Client: A lone histidine sits on a helix at the site I'm interested in, on a cyclic nucleotide-binding domain-containing protein from Salmonella enterica.

The target sequence is: MSDKLSAAQRDFLQNNIKRQLKTERLNILEFFKEQNSSIVYIETYGADEAFIFYSGDEFKDDFITILSGAAEISEEKNIEKWVKDHVPYIPDRLARCFAWYTIYRHD

The starting nanobody is: QVQLQESGGGLVQAGGSLRLSCAASGSTSNILRMGWYRQAPGKEREFVAAITINGATTYRDSVKGRFTISRDNAKNTVYLQMNSLKPEDTAVYYCAAIASVSGSITRYWGQGTQVTVSS

The two are predicted to dock like this:
């Protein structure tokens, strides 16, 4: 499920996300893409984490939603449903695999 | 910090309309996304609609075409226009915001406003 980014793509996407989120520091930890949907897993200062969701071209378009922080992730009882509700047309496989990833991402 | 205040809830007959407002105050220049959630008694909170700082909108399928979210950037206020209301829309509606505060992406909630749709 995880997709590879070239060094140039990673730098470009990282700078785009910094601008979109109005933050000066972040690292891309993982990137997932299927069809027209993508998810970028990031960390910011103090190891805070977020998942940034795109529909279409993540290198040109603005994000469509964010699942923010470990607290929000732990409060959502059904991450797969959360994603399907917030990300129109997300492939079922991506939503399901993402939900699993959020549970086991630190293992 | 961001504070959110909802208004505009009330009692309305099925088929009617209401317009909810959510005014944001505090550190509003760092708000990335605002939206609405709702919770009926005995049920889990559910997503309704959201709008990003750049105007992208998303809706729960069951409200699409009936509800419209919009934003007045000058007033840091989002609106939810709810048309063709059904008894199933009865709930407490909560405003929520995602903001970048001190490098952390944090979620904020309002206190809620009751919407009741009678048969």
């Amino acid at each position: 499920m995880s997709d590879k980014l070239s060094a140039a793509q990673r730098d470009f996407l990282q700078n785009n996300i910094k601008r979109q989120l109005k933050t000066e520091r972040l690292n891309i930890l993982e990137f997932f893409k299927e069809q027209n949907s993508s998810i970028v897993y990031i960390e910011t200062y103090g190891a805070d984490e977020a998942f940034i969701f795109y529909s279409g071209d993540e290198f040109k378009d603005d994000f469509i939603t964010i699942l923010s922080g470990a607290a929000e992730i732990s409060e959502e009882k059904n991450i797969e449903k959360w994603v399907k509700d917030h990300v129109p047309y997300i492939p079922d496989r991506l939503a399901r695999c993402f939900a699993w990833y959020t549970i086991y991402r630190h293992d | 910090q961001v504070q959110l205040q909802e208004s505009g809830g009330g009692l309305v007959q099925a088929g009617g309309s209401l317009r909810l407002s959510c005014a944001a105050s505090g550190s509003t220049s760092n708000i990335l996304r605002m939206g609405w959630y709702r919770q009926a008694p005995g049920k889990e909170r559910e997503f309704v609609a959201a709008i990003t700082i750049n105007g992208a909108t998303t809706y729960r399928d069951s409200v699409k075409g009936r509800f419209t979210i919009s934003r007045d950037n000058a007033k840091n206020t989002v609106y939810l226009q709810m048309n063709s209301l059904k008894p199933e829309d009865t709930a407490v509606y909560y405003c929520a915001a995602i903001a970048s505060v001190s490098g952390s992406i944090t979620r904020y909630w309002g206190q809620g406003t009751q919407v009741t749709v009678s048969s």

Consultant: Numbering sequentially along each chain, that is target His86, which meets the binder's framework residues Tyr37 and Phe47. The binder's loops, CDR1, CDR2 and CDR3, cover nearby strands and loops. Every structure and outcome here is a computed prediction, unchecked by experiment.

Client: Let's call the best design so far the baseline. In round one, is the binder with Gly103Tyr and Ser104Gly better, worse or the same?

Consultant: Far worse, by prediction. In CDR3, the Gly103 backbone hydrogen-bonds to target Thr44, and Ser104 to target Asp48. The variant has no reliable pose. A tyrosine may crowd a spot that suits glycine, while the second change removes a bonding hydroxyl.

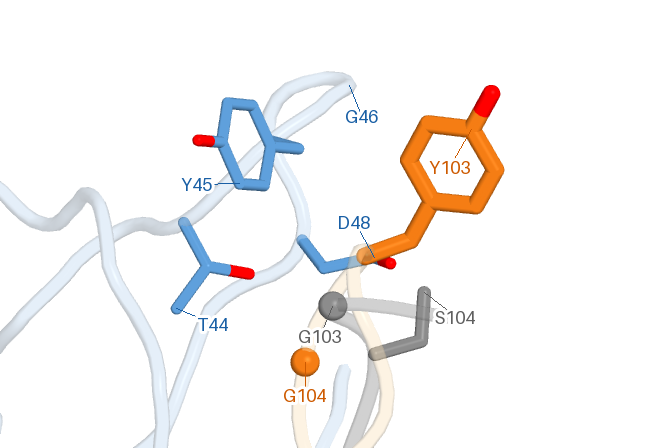
Gly103Tyr and Ser104Gly, overlaid on the baseline pose, with old side chains gray, new ones orange, and target Thr44, Tyr45 and Asp48 blue. Throughout, dashed lines are the polar contacts of just the one model drawn; the text follows the consensus of the predictions, so the two can differ.

Client: Is Thr58Met with Ser104Arg harmful or helpful?

Consultant: Harmful, the prediction says. In CDR2, Thr58 rests against target Pro88, whereas methionine lies on target Ile64, which binder Thr52 stops touching. Arg104 replaces the hydrogen bond to target Asp48 with a salt bridge, so gaining a charge pair doesn't guarantee a better design.

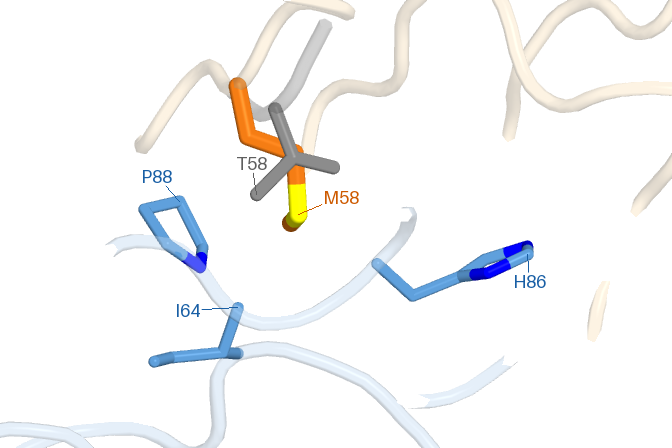
Thr58Met beside target Ile64, His86 and Pro88.

Client: Would Arg33Pro with Ser100Asp hurt the binder's grip?

Consultant: Yes, predicted binding weakens greatly. Arg33 in CDR1 lies against target Thr65 and hydrogen-bonds to it, while Ser100 in CDR3 grazes target Leu21 and Lys22. The variant can't be placed with confidence. Proline cannot supply that bond and may distort the loop, though the aspartate could contribute.

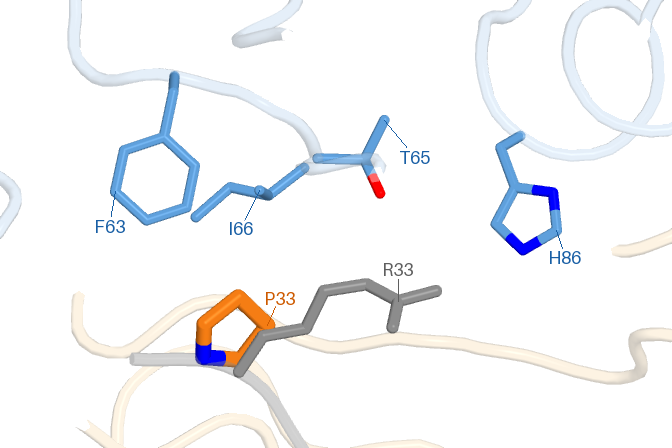
Arg33Pro, overlaid on the baseline pose, near target Phe63, Thr65 and Ile66.

Client: My colleague thinks Leu32Trp with Thr52Ala binds more poorly than the baseline. Is that true?

Consultant: Yes, the prediction agrees. Leu32 in CDR1 contacts target Leu21, and Thr52 in CDR2 contacts target Ile64. With no dependable new pose, I can only suggest that tryptophan is too bulky or alanine too short for those hydrophobic surfaces.

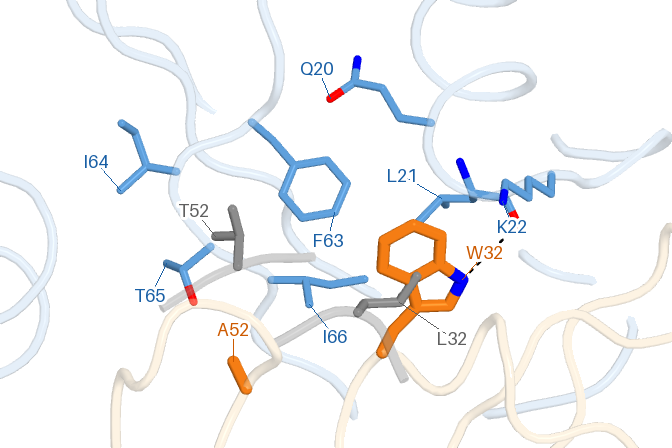
Leu32Trp and Thr52Ala with target Leu21, Phe63 and Ile64.

Client: Are Arg33Gln, Thr52Trp and Asn54His tolerated without loss of affinity?

Consultant: No, predicted affinity drops. The original residues meet target Thr65, Ile64 and Asp62 respectively, with Asn54 hydrogen-bonding from CDR2. The new contacts are uncertain. Two added rings might crowd this stretch, but no single change can be blamed.

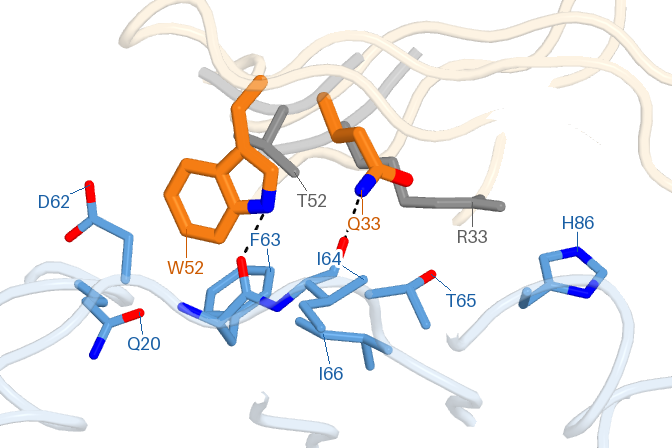
Thr52Trp and Arg33Gln with target Asp62, Phe63, Ile64 and Thr65.

Client: How does Ala56Phe with Arg107His compare with the baseline?

Consultant: About the same, as modelled. Ala56 in CDR2 has no steady partner, whereas phenylalanine reaches target Ile64. In CDR3, Arg107's salt bridge to target Glu72 gives way to histidine hydrogen bonds with Glu72 and target Ser68. Binder Thr52 loses Ile64 and binder Phe47 loses target Asp85, so gains and losses may cancel. Neither change is kept.

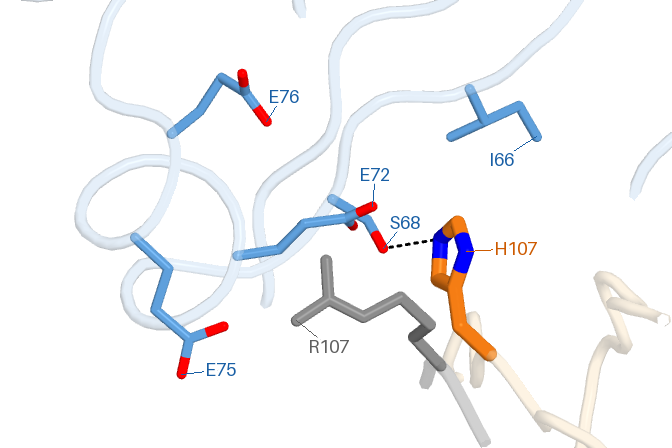
Arg107His near target Ile66, Ser68 and Glu72.

Client: Do Arg33His, Ile98Ser and Gly103Leu help or harm?

Consultant: They are predicted to harm binding badly. Ile98 in CDR3 sits against target Ile66, a hydrophobic contact that small, polar serine would struggle to replace. The other changes put the bonds to target Thr65 and Thr44 at risk. No trustworthy pose emerges to show what gives way.

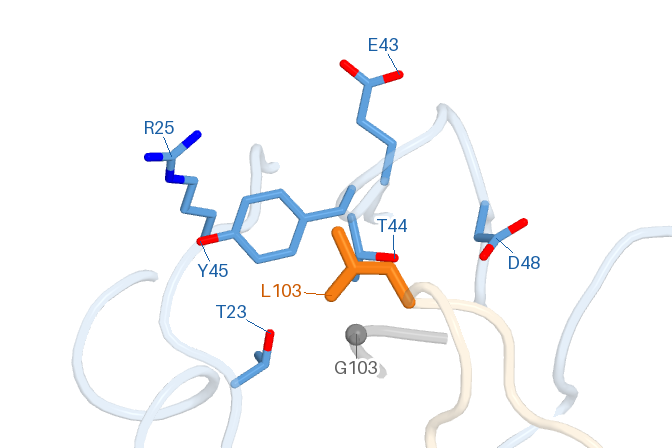
Gly103Leu, overlaid on the baseline pose, near target Thr23, Thr44 and Tyr45.

Client: Would Ser29Asp, Ser100Arg and Ser104Asn loosen the grip?

Consultant: No, binding is expected to hold steady. In CDR1, position 29 loses its backbone hydrogen bond to target Lys22, but Arg100 bonds to that lysine's backbone, and binder Ile53 settles against it too. Asn104 only brushes target Asp48, where serine made a bond. It looks like an even trade, and the baseline stays.

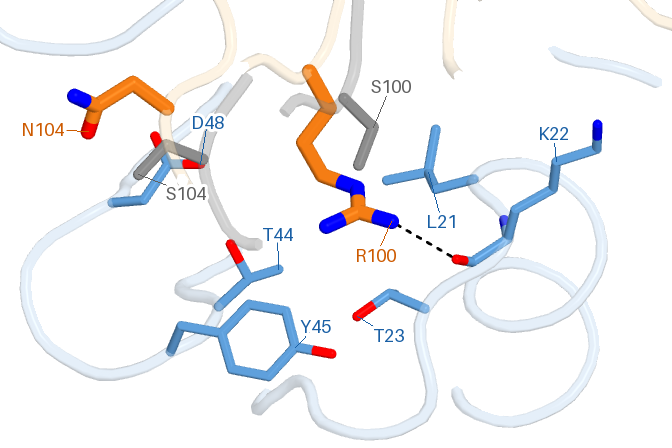
Ser100Arg and Ser104Asn with target Leu21, Lys22 and Asp48.

Client: Is my colleague correct to expect poorer binding from Asn54Asp with Arg107Gly?

Consultant: Yes, far poorer in the prediction. The variant has no credible placement, but charge offers an explanation. Asp54 would put a negative charge beside target Asp62, where asparagine made a hydrogen bond, and glycine removes the salt bridge to target Glu72.

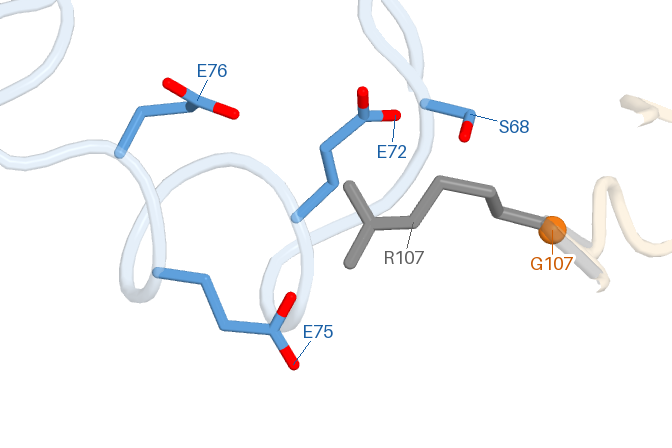
Arg107Gly, overlaid on the baseline pose, near target Ser68, Glu72, Glu75 and Glu76.

Client: Can the binder take Ser29Asp and Asn54Gln without losing affinity?

Consultant: Yes, computed affinity is about unchanged. Asp29 again loses the bond to target Lys22, and Gln54 lies against target Asp62 and Phe63 without asparagine's hydrogen bond. Binder Arg33 trades its bond to target Thr65 for one to the target's Ile66 backbone and a salt bridge with Glu72, while framework Arg60 loses its bridge to target Asp85. Neither change carries forward.

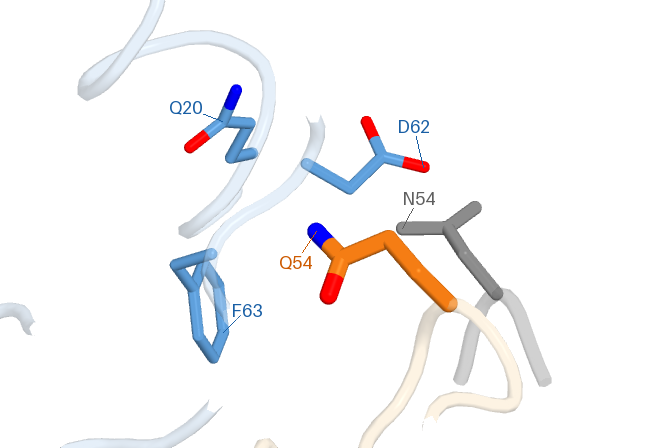
Asn54Gln beside target Gln20, Asp62 and Phe63.

Client: Is the variant with Leu32Met, Thr52Gln and Thr58Leu better, worse or the same?

Consultant: Worse, as predicted. These positions originally touch target Leu21, Ile64 and Pro88 respectively, and their new contacts can't be assigned. Longer side chains may fit poorly where compact ones already reach the surface.

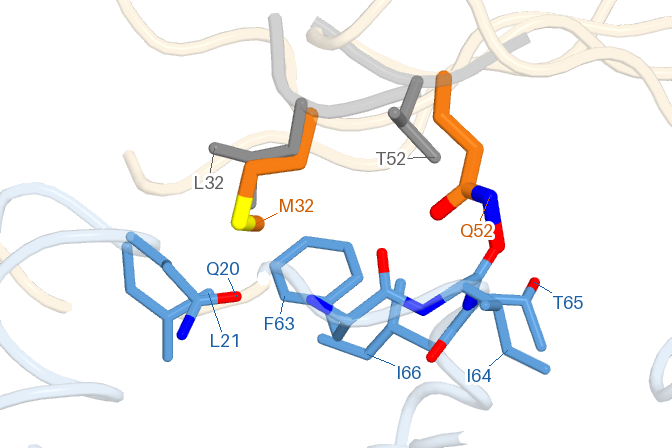
Leu32Met and Thr52Gln with target Leu21, Phe63 and Ile64.

Client: Are Arg33Leu, Ala56Trp and Arg107Glu harmful or helpful?

Consultant: Harmful, going by the model. Leu33 touches target Thr65 and Ile66 but lacks arginine's hydrogen bond, and Trp56 gains contact with target Ile64. Glu107 loses the salt bridge and merely skims target Ser68, plausibly repelled by target Glu72.

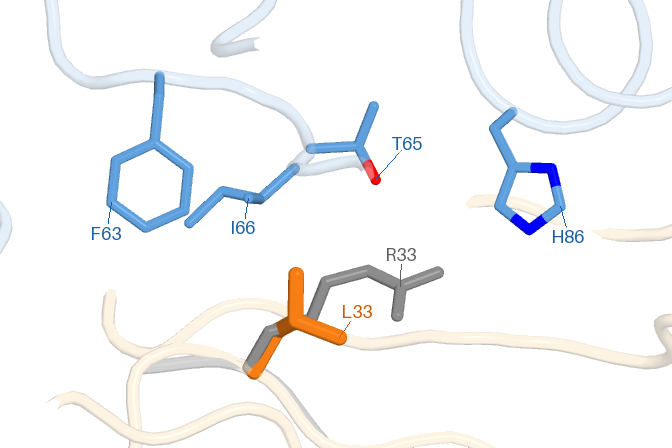
Arg33Leu near target Phe63, Thr65 and Ile66.

Client: Would Arg33Leu, Ile53Leu and Arg107Phe hurt binding?

Consultant: Yes, severely, according to the prediction. Ile53 in CDR2 hardly reaches target Lys22, so I suspect the loss of the arginines' polar contacts with target Thr65 and Glu72, which hydrophobic side chains can't reproduce. The pose is too uncertain to confirm that.

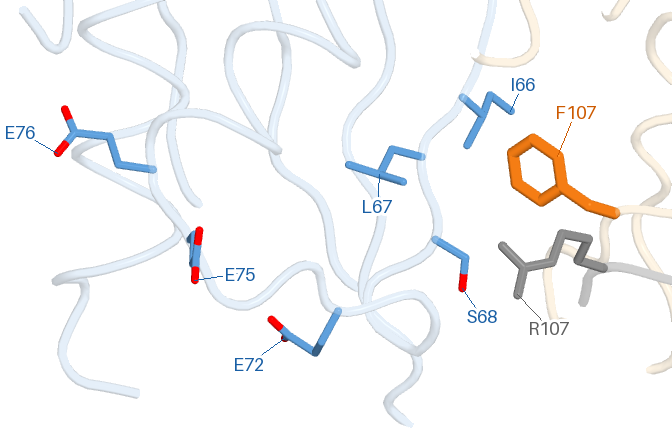
Arg107Phe near target Ile66, Ser68 and Glu72.

Client: My colleague expects Leu32Ile, Ser104Lys and Arg107Lys to bind more poorly. What is your opinion?

Consultant: No, this variant is predicted to bind more strongly, and it becomes the baseline. Position 32 moves from target Leu21 to Phe63. Lys107 keeps the salt bridge to target Glu72 and adds a hydrogen bond to the target's Ile66 backbone, while Lys104 only grazes target Asp48. Binder Thr52 leaves target Ile64 and bonds to Asp62, and binder Ser100 rests on target Leu21. The loops may seat better, but the three changes share the credit.

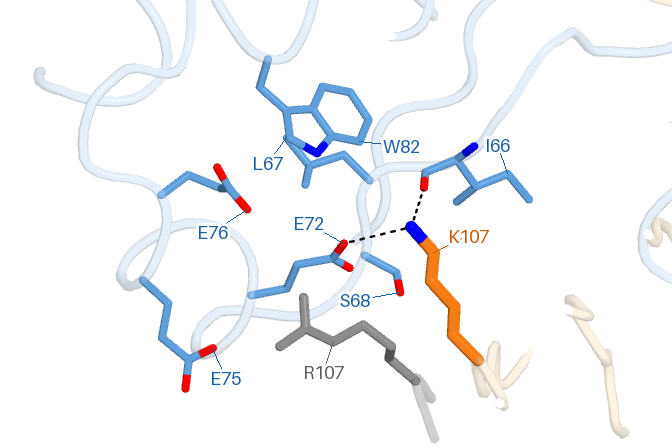
Arg107Lys with target Ile66, Glu72 and Trp82.

Client: Is reverting two of those, with Ile32Leu and Lys107Arg, tolerated?

Consultant: No, modelled affinity is lost. The pose shifts, and Leu32 leaves target Phe63 for Leu21 and Ile66. Arg107 bridges target Glu72 and Glu75 but lacks lysine's bond to the Ile66 backbone. Binder Arg33 also loses its baseline contacts with target Phe63 and the Ile64 backbone. Lys104 remains, so it alone doesn't account for the previous gain.

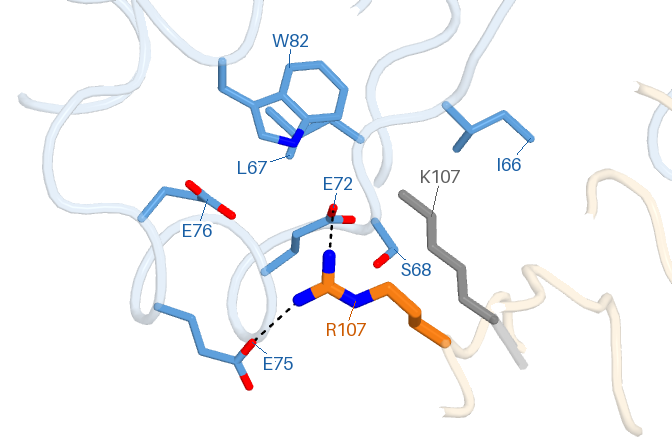
Lys107Arg near target Ile66, Glu72 and Glu75.

Client: Is Ser100Arg with Gly103Ala better than the baseline, worse or the same?

Consultant: Worse, in the prediction. Ser100 lies against target Leu21 and bonds to its backbone, whereas arginine bonds to the target's Lys22 backbone and touches Thr23. Position 103 makes only glancing contacts either way. The binder shifts, and its Arg33 again loses target Phe63 and Ile64. Arg100 was tolerated in an earlier combination, so any cost it carries may depend on its surroundings.

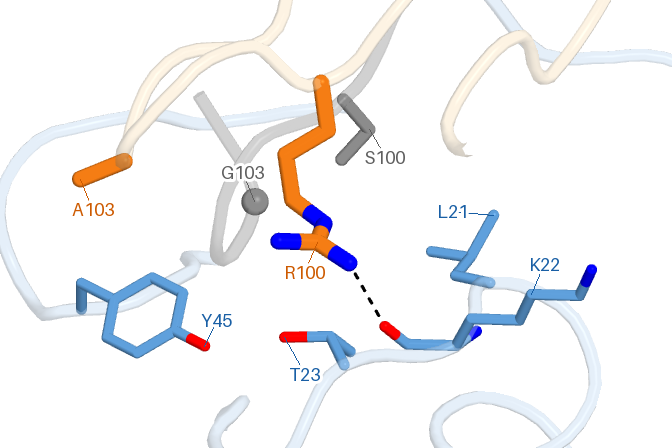
Ser100Arg and Gly103Ala, with the old binder overlaid on the new pose, near target Leu21, Lys22, Thr23 and Tyr45.

Client: Is Tyr59Phe with Ile105Thr helpful or harmful?

Consultant: Very harmful, as computed. Ile105 in CDR3 nestles among target Leu21, Ile66 and Ser68, while Tyr59 in CDR2 scarcely meets target Pro88. No reliable pose results. A smaller, polar threonine in that largely hydrophobic patch is the likelier cause, though it isn't tested alone.

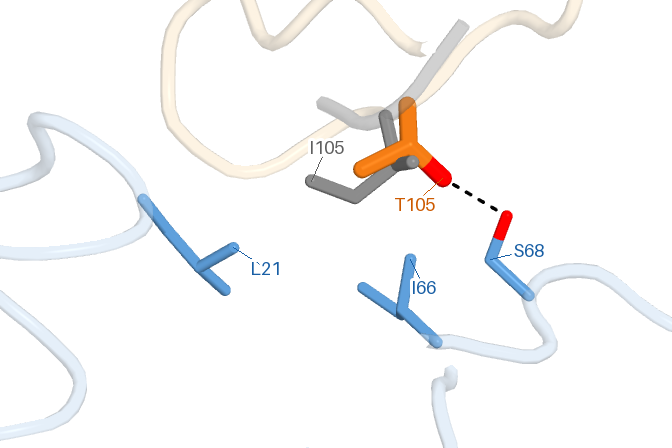
Ile105Thr among target Leu21, Ile66 and Ser68.

Client: Would Arg33Gln with Lys107Arg hurt the grip?

Consultant: No, it is predicted to improve it, and both changes are kept. Gln33 gives up target Thr65 but retains Phe63 and the bond to the Ile64 backbone. Arg107 this time keeps both the bond to the target's Ile66 backbone and the Glu72 salt bridge. Binder Phe47 gains a backbone hydrogen bond to target Asp85. These small differences don't fully explain the gain. Both changes appeared in losing rounds, so context seems to matter.

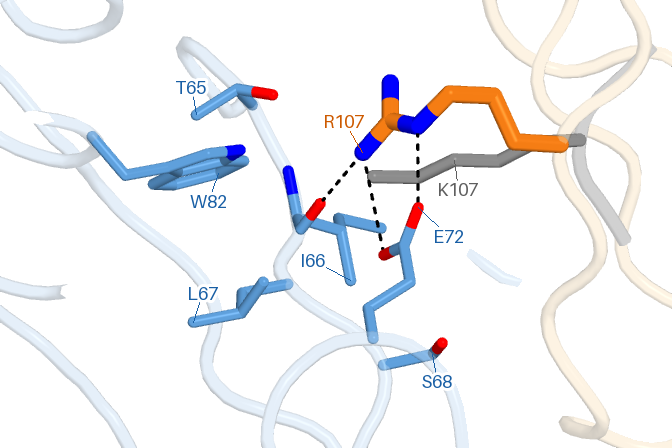
Lys107Arg with target Ile66, Ser68, Glu72 and Trp82.

Client: Which design comes out best overall?

Consultant: That one, which is predicted to be far better than the start and differs from it by Leu32Ile, Arg33Gln and Ser104Lys.

Its sequence is: QVQLQESGGGLVQAGGSLRLSCAASGSTSNIIQMGWYRQAPGKEREFVAAITINGATTYRDSVKGRFTISRDNAKNTVYLQMNSLKPEDTAVYYCAAIASVSGKITRYWGQGTQVTVSS

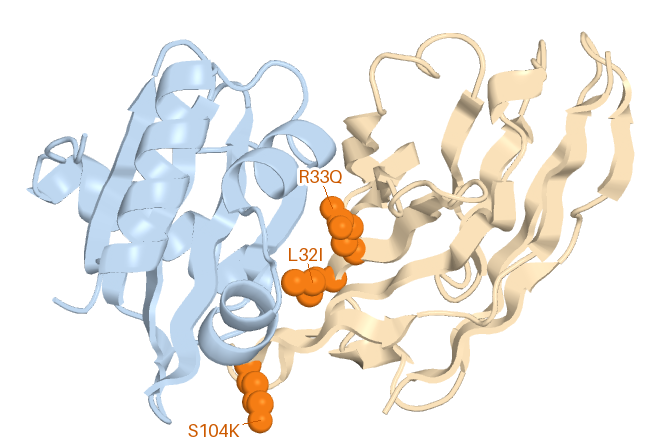
The final complex, with the target pale blue, the binder pale orange, and side chains that differ from the start as orange spheres.

Client: So what does this target want from a binder?

Consultant: The predictions favor a close fit along the target's stretch from Asp62 to Ile66, including its backbone. That means a branched hydrophobic residue at binder position 32 against Phe63, glutamine at 33 bonding to the Ile64 backbone, and compact, neutral hydrogen-bonders at 52 and 54 for Asp62.

In CDR3, they favor isoleucine at 105 over target Leu21 and Ile66, small residues at 100 and 103, and arginine or lysine at 107 for target Glu72, although histidine holds level in one combination. Binder Lys104 lies against target Asp48, with no separate benefit shown. The framework contributes too, with Tyr37 and Phe47 meeting target His86, and Glu44 and Arg60 pairing with target Lys81 and Asp85 respectively.

They disfavor combinations that put an acid at 54 or 107, remove the polar side chain at 107, place proline at 33, add bulk at 52 or 103, or make 98 or 105 polar. Every round combines changes, so these preferences for individual positions remain inferences.